# Recognition of a DUF1488 protein by a minibinder

The starting design is a 65-residue minibinder set against a DUF1488 domain-containing protein from Betaproteobacteria.

Target sequence: MKIEFIGPATIAEDGGINYPAKIDGRDLICHFSYEVLEDIDPEAFLGNSLEHFAKHQLALLSIAEQKILGGHAHSSKLQIFSNDLPSGWEHEER

Starting design: SPKKYRVFFLLTSKGLQVMNEKQAEKLPPYAELVKEAEVDAKSIQELVDKAMKLLNEVRAKLEAQ

In silico complex, binder last:
């Protein structure tokens, strides 16, 4: 399986991020919800999803890769939600 | 000109992942640091390409054990 993260990041309708990718030449859009952007570093999130995504892009894209390898990319769109963050990433005040 | 980026490869509850230093510092002690590397990149996209290539190499080594 060949996974290519193409970009660029764009603002999605929910205020999250859409990130173009390819799996074995097939087009895929990785959608990062507004909530996962907020939850990955909530104290630093000032509402600019593009800047916030850029700061955390490696962690977020590696989460997307793990979901693709796990067989979660059956359609042209992959959803990444807050429950896709590793255990212990959430703050104690959740 | 190229910039240097420190990247960290961690085995987490969601699998093997790559992240920057700030993100790696936030994970609890249950996440296992597998590798640390320095990557030269001129752009965010070059950093992503290089980091994902390294992630696949680290994954392959772990699976060969």
């Amino acid at each position: 399986m060949k996974i290519e993260f193409i970009g660029p990041a764009t603002i999605a309708e929910d205020g999250g991020i859409n990130y173009p990718a390819k799996i074995d030449g097939r087009d895929l859009i990785c959608h990062f919800s507004y909530e996962v952007l907020e939850d990955i570093d909530p104290e630093a999130f000032l509402g600019n999803s593009l800047e916030h995504f850029a700061k955390h892009q490696l962690a977020l894209l590696s989460i997307a890769e793990q979901k693709i390898l796990g067989g979660h990319a059956h359609s042209s769109k992959l959803q990444i939600f807050s429950n896709d963050l590793p255990s212990g990433w959430e703050h104690e005040e959740r | 000109s190229p910039k240097k980026y420190r990247v960290f490869f961690l085995l987490t509850s969601k699998g093997l992942q790559v992240m920057n230093e700030k993100q790696a510092e936030k994970l609890p002690p249950y996440a296992e640091l597998v590798k640390e590397a320095e990557v030269d990149a001129k752009s965010i996209q070059e950093l992503v390409d290089k980091a994902m290539k390294l992630l696949n190499e680290v994954r392959a080594k772990l699976e060969a054990q």

The binder's second strand lies along the target helix spanning K55 to L69, while its second helix packs against that same helix and target F5. Its loops and first helix meet the target segment from N83 to W89. All structures are predicted, and each effect on binding is a computed judgement of the modelled interface, not a measurement. Each variant is compared with the baseline, the best design so far.

## K14R+L27I+M52H+L55K

Binder loop residue K14 contacts target N83 through P86, and L27 touches target W89. In the second helix, M52 meets target F5, L61 and S62, and L55 also touches S62.

The variant underperforms the starting design badly in silico. No reliable pose emerges; placing polar side chains at two hydrophobic contacts may be responsible.

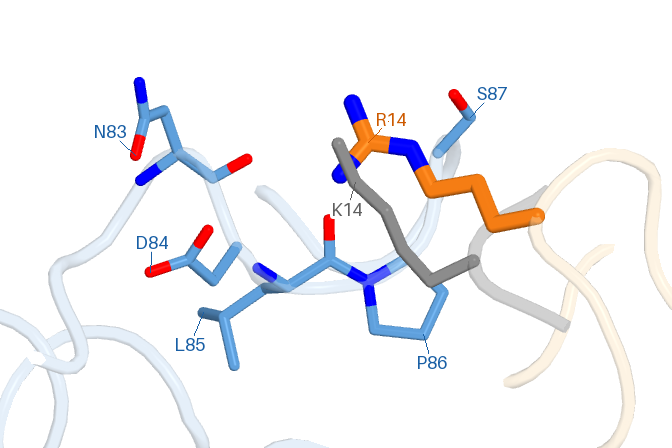
K14R overlaid on the earlier pose near target N83 to S87, with the old side chain gray, the new orange and target residues blue. In every panel, a dashed line is a polar contact in that particular model; only those that persist from model to model count as bonds in the text.

## Q17M

Binder Q17, on the second strand, rests against target S62.

Methionine outperforms it by a wide margin in silico and enters the baseline. M17 keeps that contact and adds target A59, I63, P86 and W89. Its flexible, nonpolar chain probably fills a hydrophobic patch between helix and loop that suits an amide poorly.

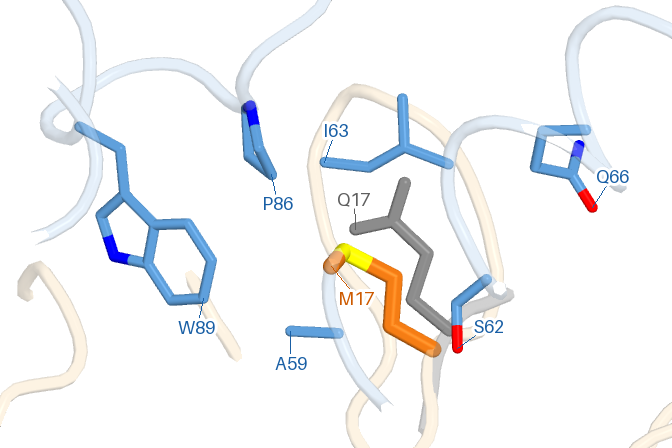
Q17M among target A59, S62, I63, P86 and W89.

## T12I+Y30T+Q45M+R59K

In the binder's loops, T12 touches target P86 and Y30 grazes target S87. In its second helix, Q45 hydrogen-bonds to target F5 and Y19, while R59 pairs with target E65 and touches L69.

In silico, the combination greatly underperforms. Lost polar contacts could contribute, but without a dependable pose the cause stays open.

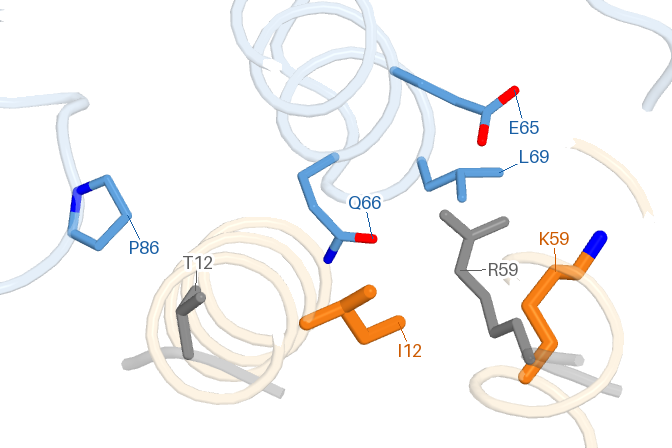
R59K and T12I overlaid on the earlier pose, with target E65, Q66, L69 and P86.

## V7H+L16I+M17H+D49N

Binder V7, L16 and D49 only brush target L58, Q66 and F5, respectively, whereas M17 occupies the hydrophobic patch.

This variant underperforms severely in silico and cannot be placed with confidence. A polar ring at position 17 is the likeliest cause, though it is not tested alone.

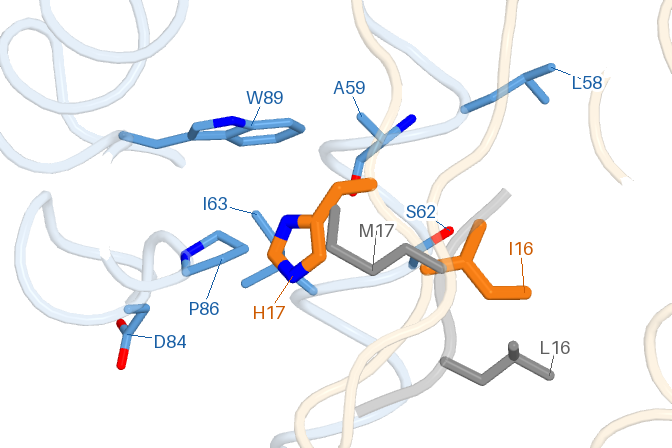
M17H and L16I overlaid on the earlier pose, near target A59, S62, I63 and W89.

## P28K

Binder P28 sits in a loop against target G88 and W89.

The single mutation is enough to underperform heavily in silico, leaving no trustworthy pose. Proline probably both shapes the loop and offers a compact nonpolar surface, which flexible, charged lysine would not.

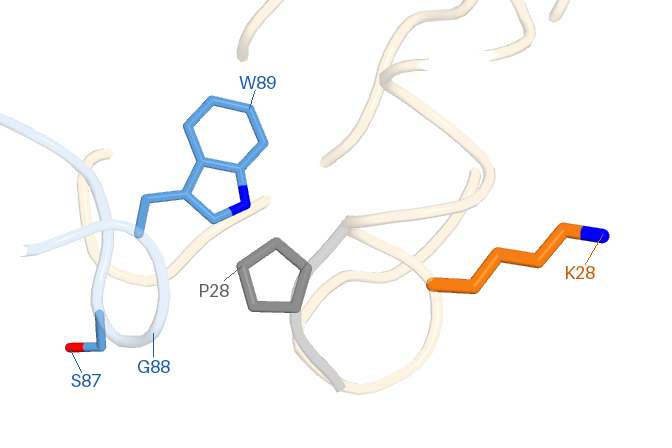
P28K overlaid on the earlier pose beside target S87, G88 and W89.

## K14A+K26H+I44V+Q45V

Binder K14 hydrogen-bonds to the target's N83 backbone, and K26, in the first helix, forms a salt bridge with target D41. I44 skims target Q57, and Q45 bonds to target F5 and Y19.

The set underperforms in silico. None of the replacements holds a steady contact, suggesting a cost to removing several polar links together.

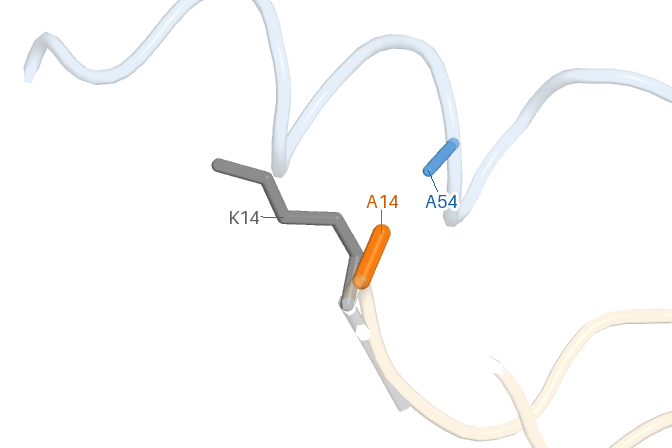
K14A near target A54, with the old binder overlaid on the new pose.

## Q23D

From the binder's first helix, Q23 hydrogen-bonds to the backbone of target K55 and H56 and to the H56 side chain.

Aspartate outperforms glutamine in silico and is carried forward. D23 gives up the backbone bonds, keeps the bond to target H56 and touches target W89. A short carboxylate may be a better partner for the histidine, particularly with the positive target K55 nearby.

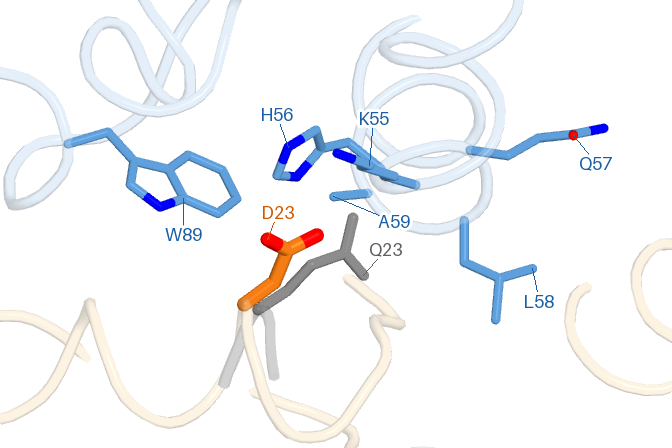
Q23D beside target K55, H56 and W89.

## L16Q+M19V+M52V+R59Y

On the binder's second strand, L16 bonds through its backbone to target Q66, and M19 touches target A59 and W89. M52 meets target F5, L61 and E65, and R59 pairs with that glutamate.

The result underperforms markedly in silico. Q16 keeps its bond, but V19 reaches only target A59, V52 only target F5, and Y59 nothing steadily. Binder V18 also loses its bond to target A59. Shorter side chains and a missing salt bridge plausibly share the blame.

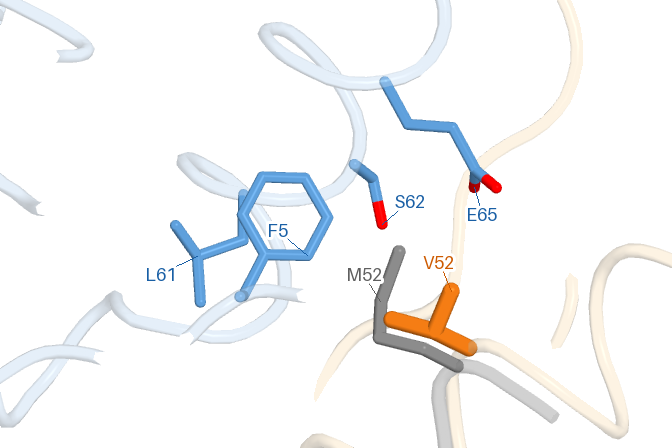
M52V with target F5, L61, S62 and E65.

## M52F

Binder M52 lies against target F5, L61 and E65.

Phenylalanine matches the baseline in silico and is not adopted. It retains these contacts and adds target S62, so the site appears to accept either large hydrophobic residue.

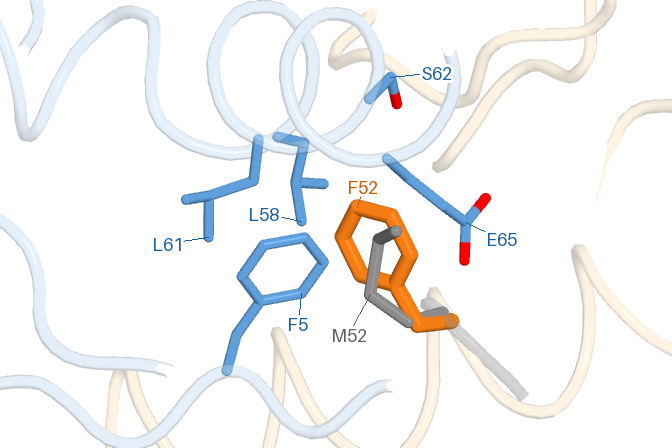
M52F against target F5, L61, S62 and E65.

## A51P

Binder A51, in the second helix, touches target L58.

The variant performs on a par in silico, and alanine stays. Proline often strains a helix, but here it preserves the contact, perhaps because it too is compact.

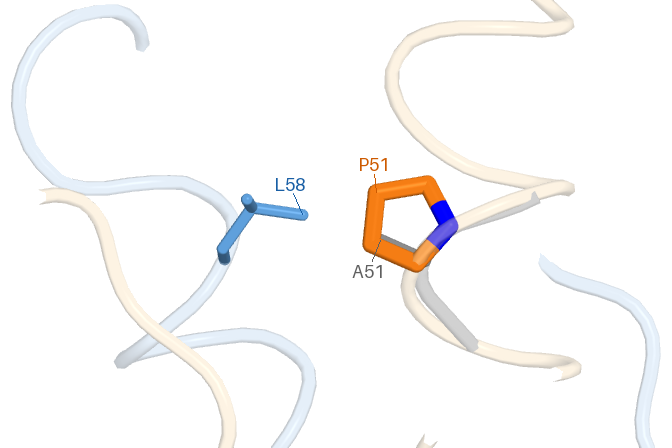
A51P beside target L58.

## M19L

Binder M19 spans target A59 and W89.

Leucine makes no clear difference in silico and is not kept. It reaches both residues, which may explain the tolerance, although binder V18 loses its backbone bond to target A59.

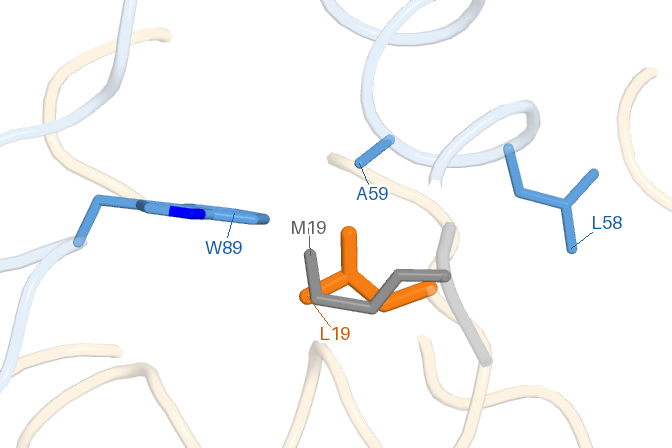
M19L with target L58, A59 and W89.

## L27R+E32R+M52F+N56R

Binder L27 touches target G88 and W89, while E32, on the third strand, has no lasting contact. M52 meets target F5, L61 and E65, and N56 only grazes E65.

Together the mutations outperform the baseline in silico, and all are carried forward. R56 forms a salt bridge with target E65 and hydrogen-bonds to the target's I3 backbone. F52 adds target S62, while R27 and R32 hold no steady contact. Since M52F alone is neutral, R56 is a plausible contributor, but no variant isolates it.

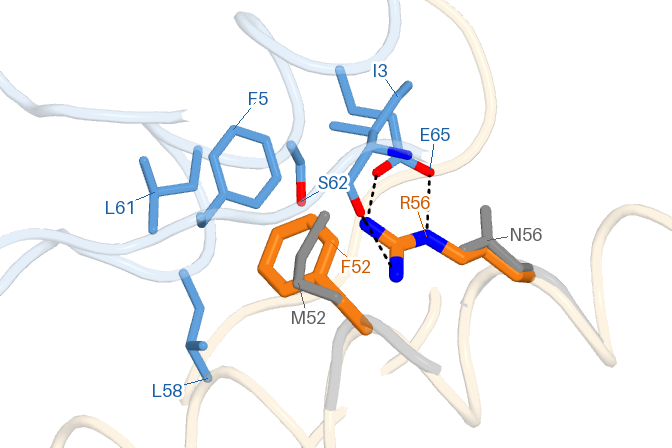
M52F and N56R with target I3, F5, L61, S62 and E65.

## P29S

Binder loop residue P29 rests on target G88.

In silico the variant is level with the baseline, which stands. Serine loses the contact, perhaps offset by new ones such as a bond from binder Y30 to the target's S87 backbone.

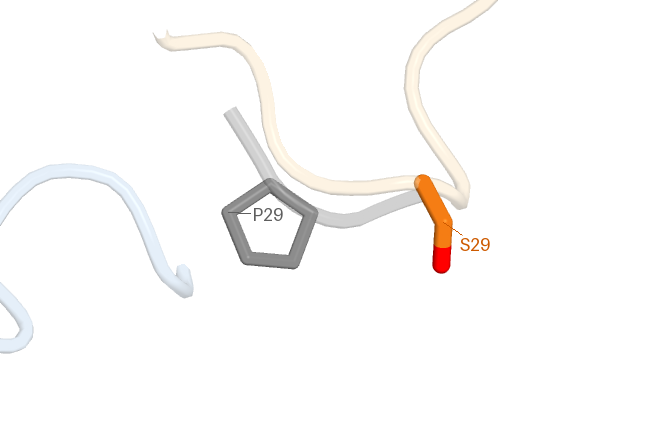
P29S with the old binder overlaid on the new pose and no target residue close enough to draw.

## L16Y

Binder L16 hydrogen-bonds through its backbone to target Q66.

Tyrosine performs comparably in silico and is not retained. The bond persists, as expected of an interaction that does not use the binder's side chain.

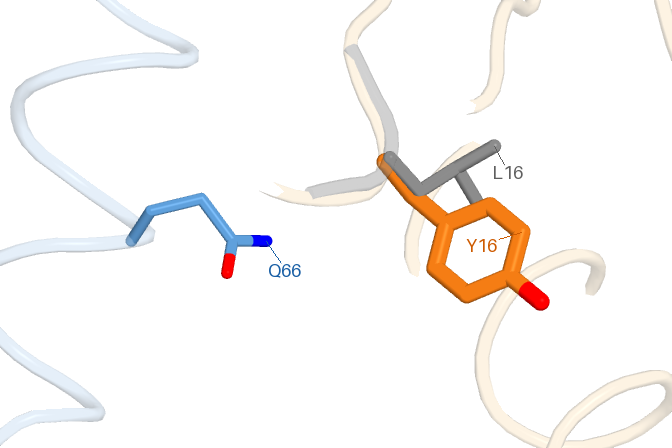
L16Y beside target Q66.

## K22E+P29K+D49N+F52M

Binder K22, in the first helix, has no steady partner. P29 touches target G88, D49 brushes target F5, and F52 covers target F5, L61, S62 and E65.

The variant ties in silico, leaving the baseline in place. E22 approaches the like-charged target D41, K29 loses its contact, N49 still brushes target F5, and M52 releases target S62. These changes seem peripheral, though opposing effects could cancel.

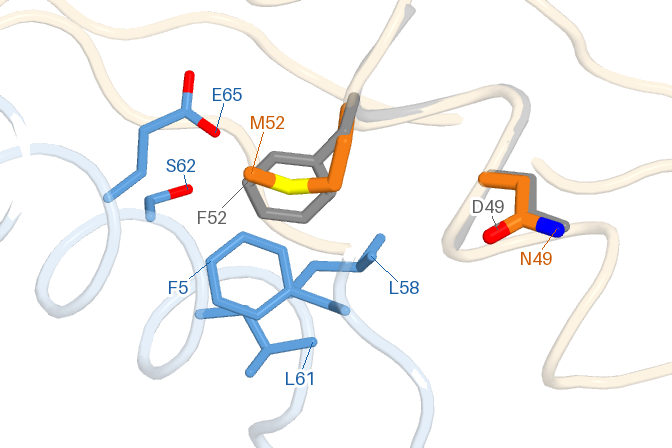
F52M and D49N near target F5, L61, S62 and E65.

## Q45K

Binder Q45 hydrogen-bonds to the target's F5 backbone.

Lysine neither outperforms nor underperforms in silico, so glutamine remains. K45 lies against target I6 instead, suggesting that the bond is replaceable.

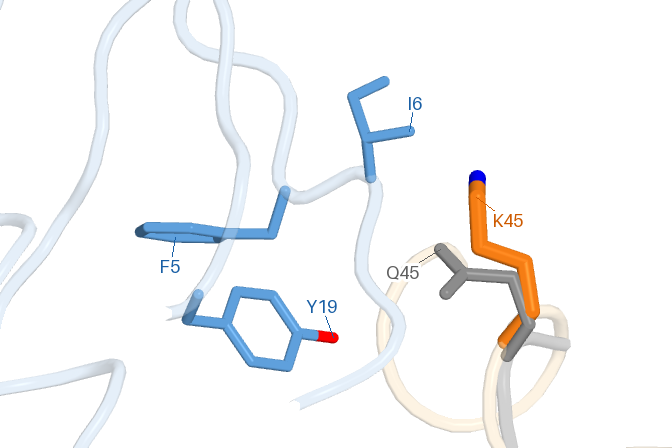
Q45K near target F5, I6 and Y19.

## V18Y

The backbone of binder V18, on the second strand, bonds to target A59 and S62.

Tyrosine underperforms sharply in silico. Both bonds survive and the ring touches target L58 and S62, but binder A51 loses target L58 and binder F52 loses target L61 and S62. The bulky ring probably disturbs the seating of the second helix.

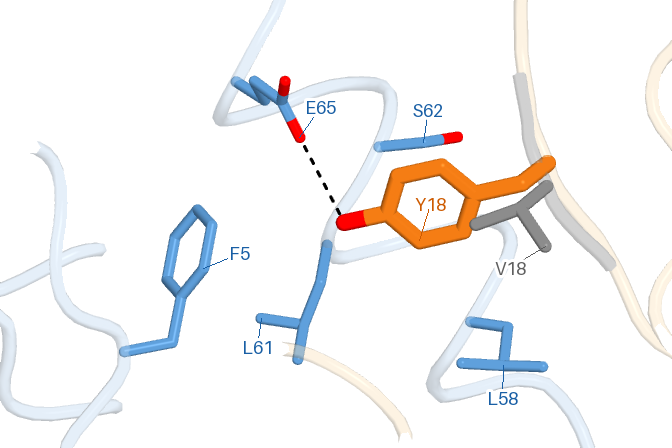
V18Y among target F5, L58, L61, S62 and E65.

## L16N+M17N+D23H+K26H

Binder L16 bonds to target Q66, M17 fills the hydrophobic patch, D23 bonds to target H56, and K26 pairs with target D41.

The variant underperforms by a large margin in silico and yields no credible pose. Losing the nonpolar anchor along with two charged contacts is a likely explanation.

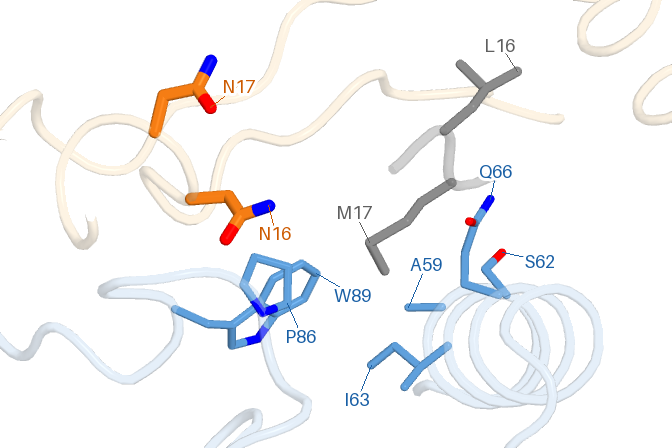
M17N and L16N overlaid on the earlier pose, near target A59, I63, Q66 and W89.

## What the target asks of a binder

The best design carries Q17M+Q23D+L27R+E32R+M52F+N56R. It far outperforms the start in silico, with a confidently predicted interface.

Final design: SPKKYRVFFLLTSKGLMVMNEKDAEKRPPYARLVKEAEVDAKSIQELVDKAFKLLREVRAKLEAQ

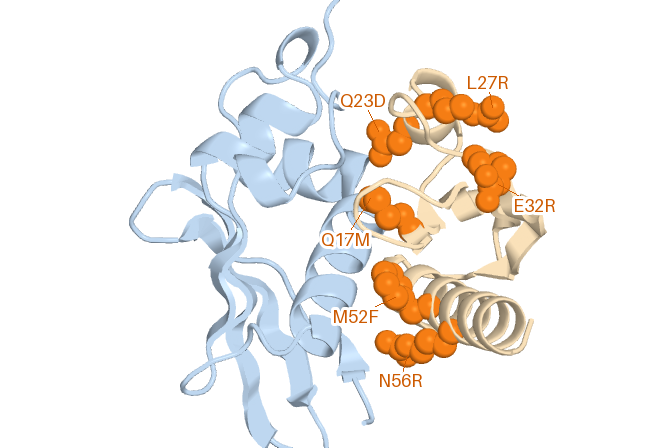
The final complex, with the target pale blue, the binder pale orange and side chains changed from the start as orange spheres.

The predictions favor a hydrophobic center: methionine at binder position 17 reaching target A59, I63, P86 and W89, methionine or leucine at 19, and methionine or phenylalanine at 52. They also favor a compact valine at 18, whose backbone bonds to the target helix, and proline at 28 beside target W89.

Around this center, the favored design places binder D23 at target H56, K26 at target D41, K14 at the target's N83 backbone, and R56 and R59 at target E65. Of these, only D23 is tested alone. Binder positions 16, 29, 45 and 51 tolerate the single substitutions tried.

The predictions argue against a bulky ring at 18 and lysine at 28. Less directly, through combined mutations, they disfavor polar residues at 17, shortened side chains at 19 and 52, and removing several polar contacts at once.